# Substitutions in a nanobody against a YpoC family protein

The target was a YpoC family protein from Robertmurraya: MRKNDIQNGFLEWKTIEGRLGELIRIREKQETALLMDKGLSLFYKQLLLVNNMEPNLENKALKELKIKPINVEERLSFIQGRQGSFHSFKQLVELFKELEKQYAKKASLEKF

The starting nanobody, numbered sequentially along its chain: DVQLVESGGGLVQPGGSLRLSCAASGFFLKFSAMGWFRQAPGKEREFIGAIEAKSGSTFYAISEKGRFTISRDNSKNTLYLQMNSLRPEDTAVYYCAKSSYDRLRSVSDVSYWGQGTLVTVSS

Predicted starting complex, target first:
């Protein structure tokens, strides 16, 4: 069940990523910033889920998480200050890729 | 989803103090530009002050003259407004606000609003 929720979240991100790519291409900054908020909210949820935490019930410090992108605090700080920018979009794409890769590695190891 | 829920409003006598809370969900408050606004009856929403996303530094509208303090508790994902030396003119609905950018200074910077909490300052 949790594995299905995690996979669905990464699929949802792909939809949001595609929409953001379209908005960036046409230089629509306002809708980009708002949709980036939705992407960041999804990343928050995914980060907690891959660490076996309930998304809306747990406010753990980022330093306590075992599965997370490298330098995630600094990268999130950059994004949330500049949510309409192309560079923030690229950073969020990389954060999701890194999180999914780490999750896949952990899931593979847990099959033993 | 981003949600902001204010609480702590109520009736207070002139000269009194009140602390408002804004519980945030669906994002890390620690990395967000957040602030407080208020709206008195018949008036436009007025900026009170904000806390910056990265530094956590605070900025206040000149009109409040040091009576209000904004703080946050990142472990509770909660923003606060401490209001001291309250006057009848401070009677308003108080709103928590989040910006999608790194600074919040006006209504046009706000991406998300809370529902508001009523503060009444009266004898």
């Amino acid at each position: 069940m949790r594995k299905n929720d995690i996979q669905n979240g990464f699929l949802e991100w792909k939809t949001i990523e595609g929409r953001l790519g379209e908005l960036i291409r046409i230089r629509e900054k306002q809708e980009t910033a708002l949709l980036m908020d939705k992407g960041l909210s999804l990343f928050y949820k995914q980060l907690l889920l891959v660490n076996n935490m309930e998304p809306n019930l747990e406010n753990k410090a980022l330093k306590e998480l075992k599965i997370k992108p490298i330098n995630v605090e600094e990268r999130l700080s950059f994004i949330q200050g500049r949510q309409g920018s192309f560079h923030s979009f690229k950073q969020l794409v990389e954060l999701f890729k890194e999180l999914e890769k780490q999750y896949a590695k952990k899931a593979s190891l847990e099959k033993f | 989803d981003v949600q902001l829920v204010e609480s702590g409003g109520g009736l207070v006598q002139p000269g009194g103090s009140l602390r408002l809370s804004c519980a945030a969900s669906g994002f890390f408050l620690k990395f967000s530009a957040m602030g407080w606004f208020r709206q008195a009856p018949g008036k436009e929403r007025e900026f009170i002050g904000a806390i910056e996303a990265k530094s956590g530094s605070t900025f206040y509208a000149i009109s409040e003259k040091g009576r209000f303090t904004i703080s946050r508790d990142n472990s509770k994902n909660t923003l606060y407004l401490q209001m001291n030396s309250l006057r009848p003119e401070d009677t308003a609905v108080y709103y928590c606000a989040k910006s999608s950018y790194d600074r919040l200074r006006s209504v046009s910077d706000v991406s998300y609003w809370g529902q508001g909490t009523l503060v009444t300052v009266s004898s």

All structures and effects on binding were predicted by computer rather than measured.

## F28I and F31Q

The starting nanobody was the first template, and F28I and F31Q replaced two of its CDR1 aromatics. F28 had rested against target Y44, L62 and L76, while F31 had covered target L62, E73, L76, S77 and Q80.

The pair was predicted to weaken binding and was dropped. The nanobody could not be placed reliably, so its new contacts were unknown. Removing both rings from a partly hydrophobic surface may have cost too much packing.

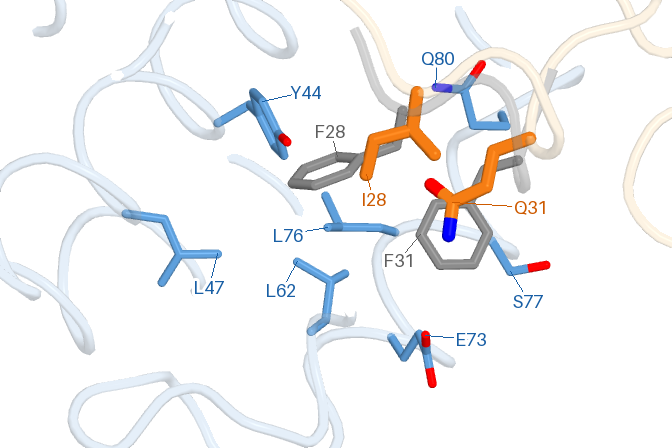
F28I and F31Q near target Y44, L62, L76 and Q80, with old side chains in gray, new ones in orange and target residues in blue. These views use one predicted model apiece and draw its polar contacts as dashes; some don't hold up in repeat predictions, and the text doesn't count them.

## F31V and Y112D

F31V shortened the side chain lying across target L76, S77 and Q80, and Y112D replaced a CDR3 tyrosine that had leaned on target D37.

Predicted affinity decreased, leaving the template unchanged. No trustworthy pose emerged. Valine probably lacked the ring's reach, and an aspartate near target D37 could have brought like charges together.

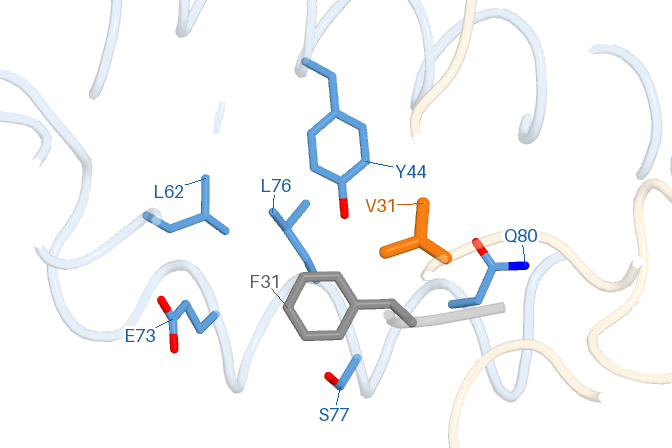
F31V beside target L62, E73, L76, S77 and Q80.

## F28V and S32T

In CDR1, F28V replaced the ring contacting target Y44, L62 and L76. S32T added a methyl group to a serine that had only grazed target Q80.

This design was predicted to bind much more tightly and became the template. V28 still met target Y44, and its backbone hydrogen-bonded to target Q80, whose own backbone bonded to binder T32. In CDR3, K98 and the S100 backbone gained hydrogen bonds to target Q83, as did S111 to target D37. Binder K30 lost its salt bridge to target E73, and binder G26 and S100 lost hydrogen bonds to target S41 and D37, respectively. Such widespread changes suggested that the loops had settled into a better fit.

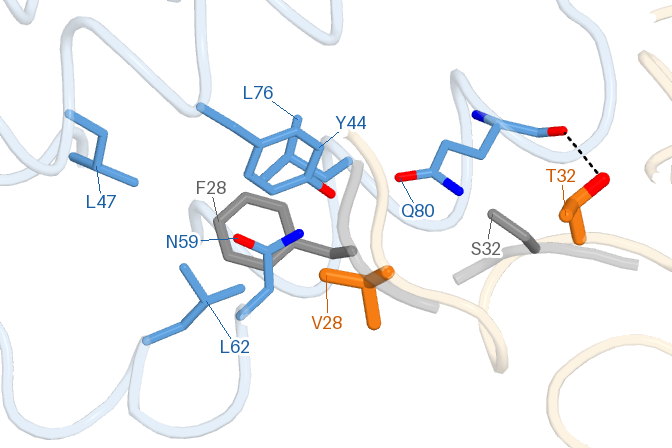
F28V and S32T with target Y44, L62, L76 and Q80.

## V28A and S100G

V28A trimmed the valine that touched target Y44 and bonded through its backbone to target Q80. S100G removed a CDR3 side chain lying against target Q83, where the two backbones were also hydrogen-bonded.

Predicted affinity fell sharply, and the design was set aside. Without a dependable pose, the cause stayed uncertain. Alanine may have been too short to reach target Y44, but the substitutions were not tested separately.

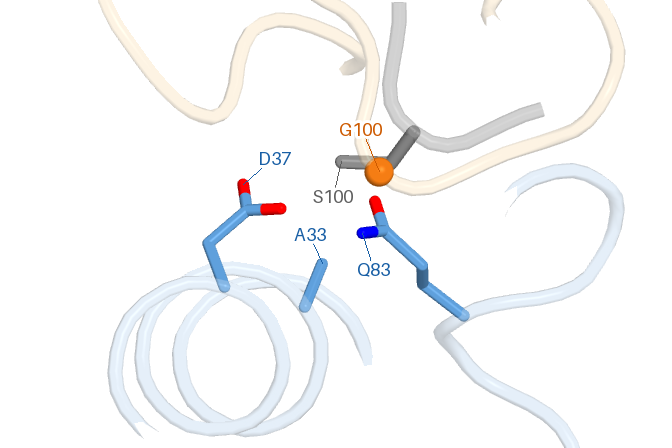
S100G near target A33, D37 and Q83.

## F31T and S111R

F31T exchanged the ring spanning target E73, L76, S77 and Q80 for a small polar group. S111R replaced the CDR3 serine hydrogen-bonded to target D37.

Together they were predicted to weaken binding greatly, so the template stood. The complex could not be modelled with confidence. Threonine may have left the target helix uncovered, and arginine may have been too long for the site.

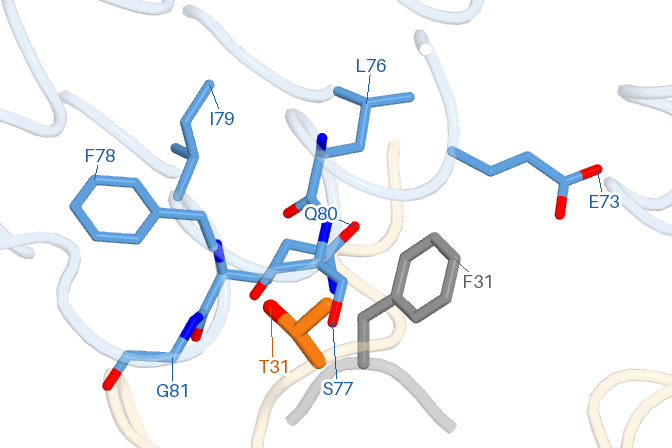
F31T, laid onto the template's pose, beside target E73, L76, S77 and Q80.

## G26W and S100V

G26W put a large ring on a CDR1 glycine that had skimmed target L40, S41 and Y44. S100V altered the serine that contacted target Q83 and paired with its backbone.

The design was predicted to bind far more weakly and was discarded. W26 reached target K45 and P55 and made a backbone hydrogen bond to target S41, while V100 left target Q83 for A33, L34 and D37. Binder K98 and D102 lost their hydrogen bonds to target Q83 and G81, respectively. The added packing apparently could not compensate for loosening CDR3 from this target loop.

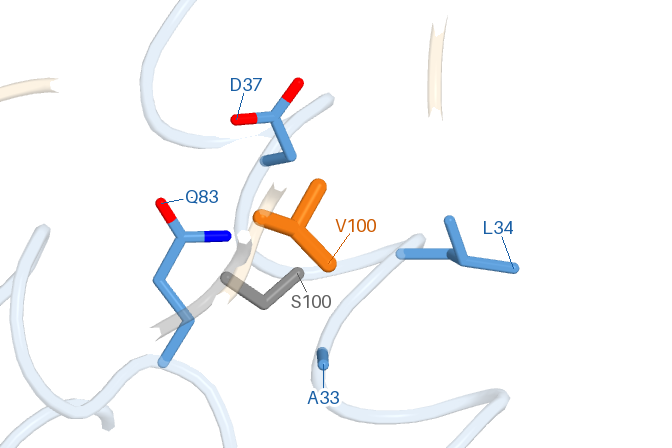
S100V among target A33, L34, D37 and Q83.

## S100G and S111T

S100G removed the side chain resting on target Q83, and S111T added a methyl group to the serine bonded to target D37.

Predicted affinity increased greatly, and both substitutions entered the template. G100 preserved the backbone bond to target Q83. T111 kept the bond to target D37 and also nestled against target A33 and L34. Binder K98 gained packing against target D37, and the backbone of binder S108 bonded to target Q30. Threonine plausibly suited a site with adjacent polar and nonpolar partners, while glycine may have eased the loop's approach. The result also cast suspicion on V28A in the earlier pairing with S100G.

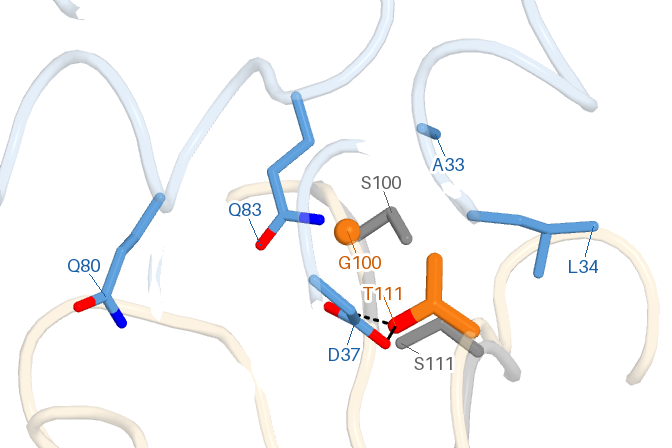
S100G and S111T with target A33, L34, D37 and Q83.

## D102E and T111N

D102E lengthened a CDR3 residue that had a salt bridge to target R82 and a backbone bond to target G81. T111N replaced the threonine contacting target A33, L34 and D37.

A large decrease in affinity was predicted, and neither was kept. E102 held on to target G81 but lost the salt bridge. N111 retained target L34 and D37 but no longer covered A33. Similar charge or polarity seemed insufficient when the shape changed.

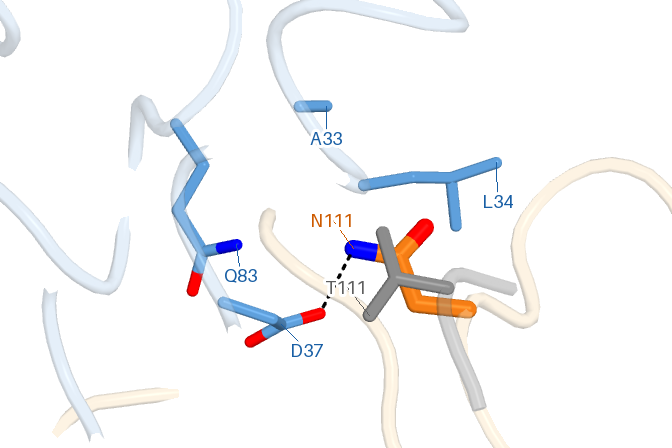
T111N beside target A33, L34 and D37.

## V28F and Y101I

V28F restored the original ring where valine had met target Y44 and Q80. Y101I replaced a CDR3 tyrosine with only glancing contacts to target K29, A33 and the stretch from Q80 to G84.

This combination was predicted to bind more weakly, so the template remained. F28 touched target Y44, L57, K60 and L62, but binder residues 28 and 32 both lost their hydrogen bonds to target Q80. The larger ring may have drawn CDR1 away from that glutamine.

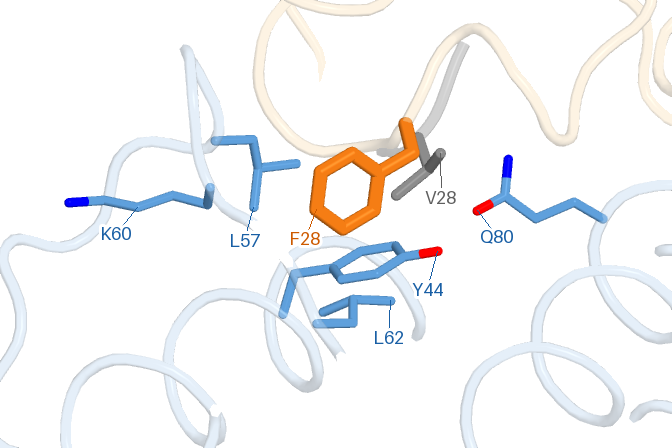
V28F with target Y44, L57, K60, L62 and Q80.

## T32H and D102N

T32H enlarged the residue that lay against target Q80 and bonded to its backbone. D102N neutralized the aspartate that engaged target G81 and R82.

The substitutions were predicted to weaken binding substantially and were not retained. No reliable placement was found. Histidine might have crowded target Q80, and asparagine could not have formed a salt bridge with target R82.

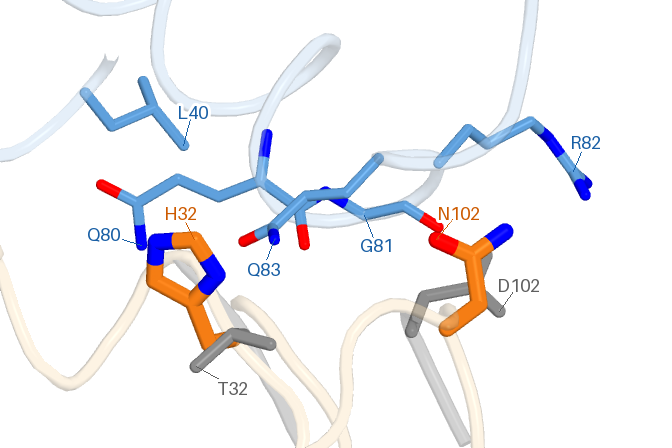
T32H and D102N, overlaid on the template's pose, near target Q80, G81 and R82.

## G26F and F27S

G26F and F27S effectively moved a ring one position earlier in CDR1. G26 had brushed target L40, S41, Y44 and E58, and F27 had lightly touched target Y44 and Q80.

Predicted affinity dropped steeply, and the template was kept. The pose was too uncertain for contacts to explain the loss. The glycine and its aromatic neighbour may have helped shape CDR1 despite making little direct contact.

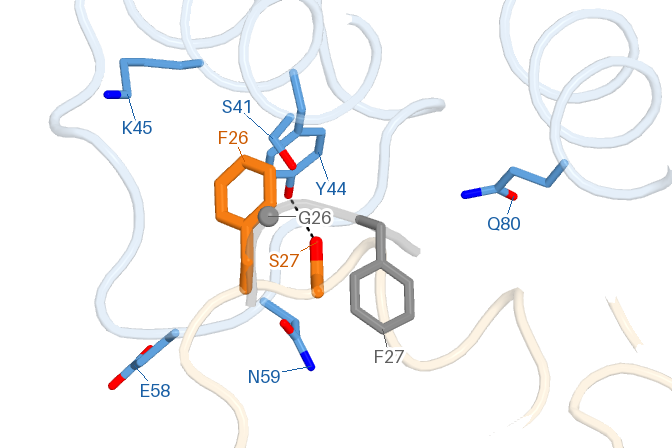
G26F and F27S near target S41, Y44, E58 and Q80.

## S108V and Y112S

In CDR3, S108V replaced a serine whose backbone bonded to target Q30, and Y112S shrank a tyrosine now only marginally in contact with target D37.

Predicted affinity was essentially unchanged, and the template stayed. V108 lost the bond to target Q30, whereas S112 gained a hydrogen bond to target D37. The effects may have cancelled, or neither position mattered much.

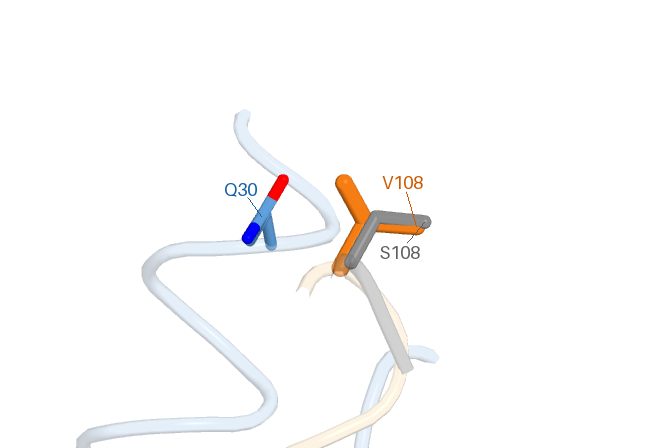
S108V next to target Q30.

## F31Y and T111S

F31Y added a hydroxyl to the ring on target E73, L76, S77 and Q80. T111S removed the methyl group from the threonine beside target A33, L34 and D37.

Weaker binding was predicted, and the design was dropped. Y31 no longer packed against target E73. S111 still bonded to target D37 but gave up A33 and L34. Reduced packing at either site could have accounted for the decrease.

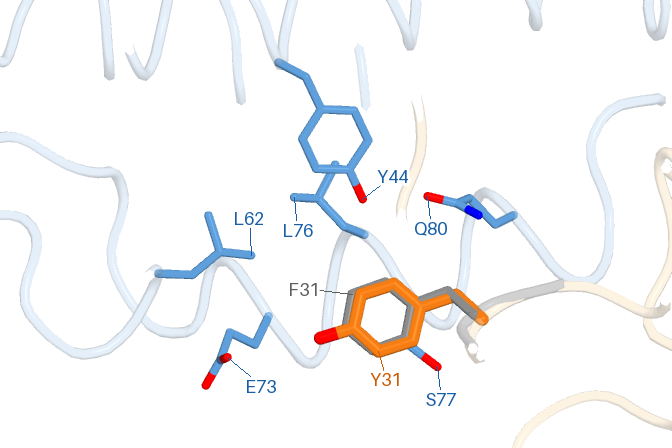
F31Y with target E73, L76, S77 and Q80.

## V28F and T111S

V28F and T111S both restored starting residues. V28 had contacted target Y44 and Q80, and T111 had contacted target A33, L34 and D37.

The design was predicted to bind much more weakly and was not carried forward. F28 kept valine's contacts and added target L62, but binder T32 lost its packing against target Q80. S111 again held only target D37. As before, extra contact at binder position 28 seemed unable to offset losses elsewhere.

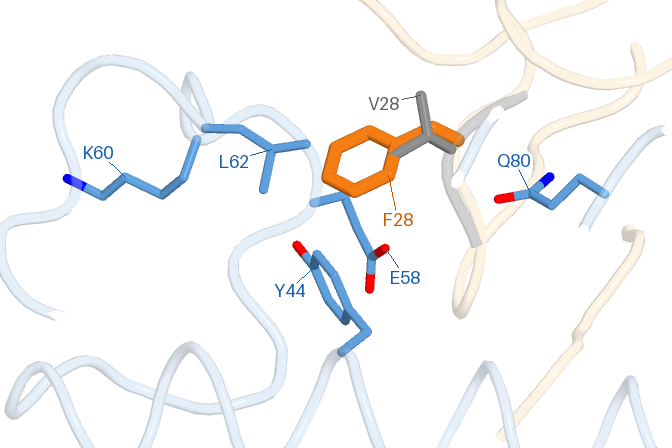
V28F beside target Y44, L62 and Q80.

## G100S and Y101S

G100S returned a side chain to the glycine paired with the backbone of target Q83. Y101S removed the ring lying loosely near target K29, A33 and Q80 to G84.

These substitutions were predicted to weaken binding, so the template held. S100 kept the backbone bond and pressed against target Q83, while S101 made only faint contacts. Binder K98 lost its packing against target D37, and binder S108 its bond to target Q30. Both had appeared when G100 and T111 arrived, which hinted that glycine helped seat CDR3.

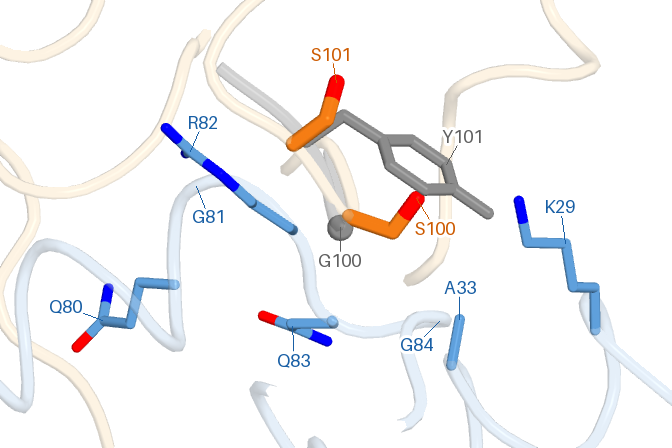
G100S and Y101S near target K29, A33 and Q80 to G84.

## F27T and D102Y

F27T replaced the ring at the fringe of target Y44 and Q80. D102Y put a bulky aromatic where aspartate had bonded to target G81 and paired with the charge of target R82.

Predicted affinity decreased greatly, and the design was discarded. Its binding pose remained unresolved. Lost charge pairing, crowding at the target loop or a reshaped CDR1 could each have contributed.

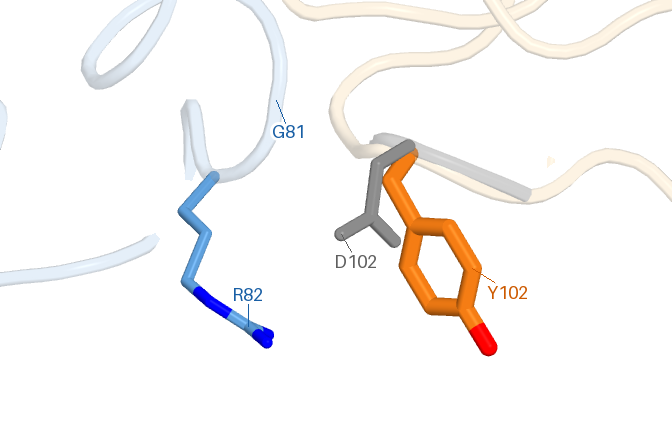
D102Y, superimposed on the template's pose, beside target G81 and R82.

## K30E and T32S

K30E reversed the charge of a CDR1 residue with no persistent target contact. T32S restored serine where threonine had rested on target Q80 and bonded to its backbone.

The pair was predicted to strengthen binding, and this design became the template. E30 also lacked a steady partner, while S32 hydrogen-bonded to target Q80. Binder F27 now settled against target Y44, and binder Y101 against target A33. The benefit may have come indirectly through loop positioning, and the contacts revealed no role for the charge reversal.

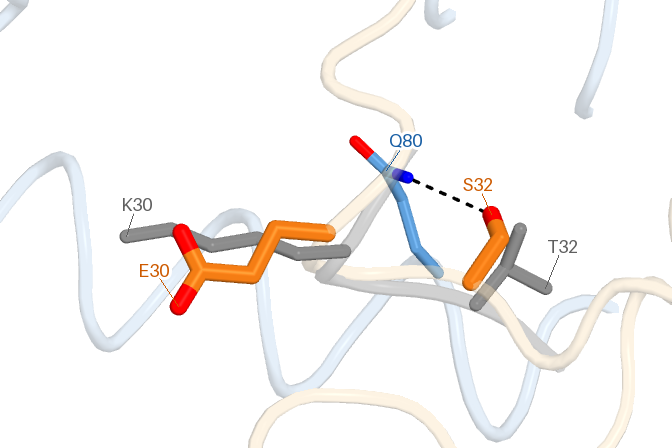
K30E and T32S with target Q80.

## F31Y and T111R

F31Y modified the ring covering target E73, L76, S77 and Q80. T111R placed a long, positive side chain where threonine had met target A33, L34 and D37.

Much weaker binding was predicted, and neither substitution was adopted. Y31 kept the ring's contacts, and R111 formed a salt bridge with target D37 but left A33 and L34. Binder F27 and Y101 also lost their recently gained packing. The new charge pair was apparently worth less than the close fit that was lost.

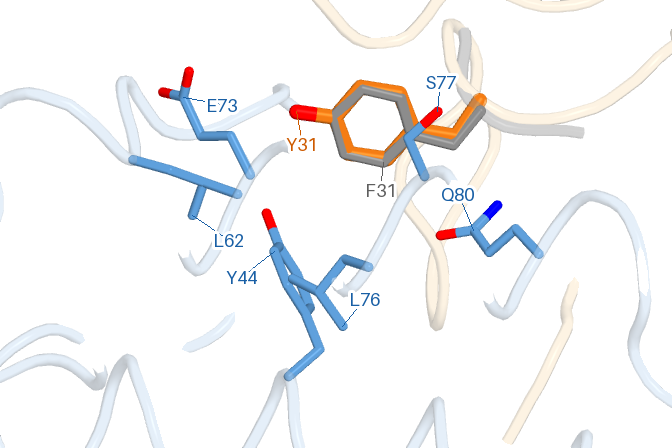
F31Y against target E73, L76, S77 and Q80.

## S99M and D102L

S99M enlarged a CDR3 serine that had scarcely reached target Q80 and Q83. D102L replaced the aspartate whose backbone bonded to that of target G81.

The design was predicted to bind far more weakly, leaving the template in place. No credible pose was available to explain why. Larger hydrophobic side chains may have disturbed the alignment of CDR3 with the polar target loop.

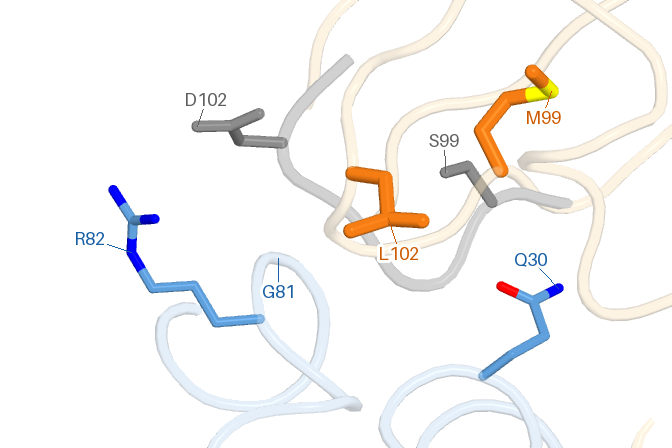
S99M and D102L, laid onto the template's pose, near target Q30, G81 and R82.

## The design with F28V, K30E, S100G and S111T

The best design was the template produced by K30E and T32S. It carried F28V, K30E, S100G and S111T, with position 32 back at its original serine. It was predicted to bind much more tightly than the starting nanobody, through a confidently modelled interface.

Its sequence: DVQLVESGGGLVQPGGSLRLSCAASGFVLEFSAMGWFRQAPGKEREFIGAIEAKSGSTFYAISEKGRFTISRDNSKNTLYLQMNSLRPEDTAVYYCAKSGYDRLRSVSDVTYWGQGTLVTVSS

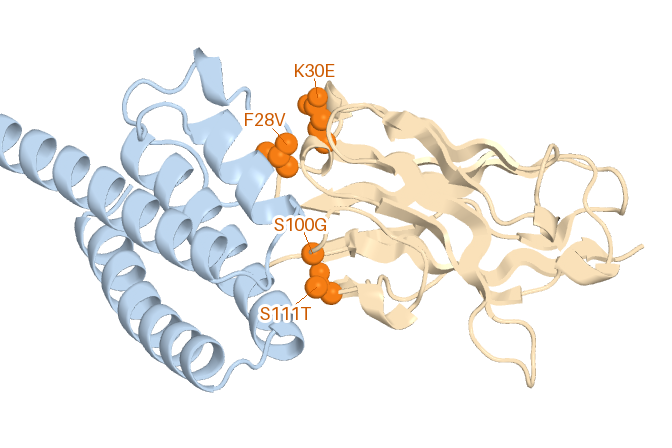
The final complex, with the target in pale blue, the binder in pale orange and the side chains changed by F28V, K30E, S100G and S111T as orange spheres.

## What the predictions favored against this target

Substitutions always came in pairs, so preferences at single positions remained inferences. In CDR1, the predictions favored phenylalanine at 31 across the target helix bearing E73, L76, S77 and Q80. They also favored a compact valine at 28, sharing target Y44 with binder F27, and a small hydroxyl side chain at 32 to bond with target Q80. Glutamate was accommodated at 30 without a steady contact.

In CDR3, they favored glycine at 100 and aspartate at 102, with backbones bonded to target Q83 and G81. Binder K98 linked target Q83 with a salt bridge to target D37, which framework residue V2 also touched, and binder Y101 rested on target A33. Threonine at 111 offered both a hydroxyl for target D37 and a methyl group for target A33 and L34.

Predicted affinity decreased in designs that put a large ring at binder position 26, replaced F27, F31, Y101 or D102, or moved away from V28 or T111. Several of these gained packing or a salt bridge and still fared worse. Overall, the predictions favored compact side chains at 28, 32, 100 and 111, with both loops hydrogen-bonded to the target segment from Q80 to Q83.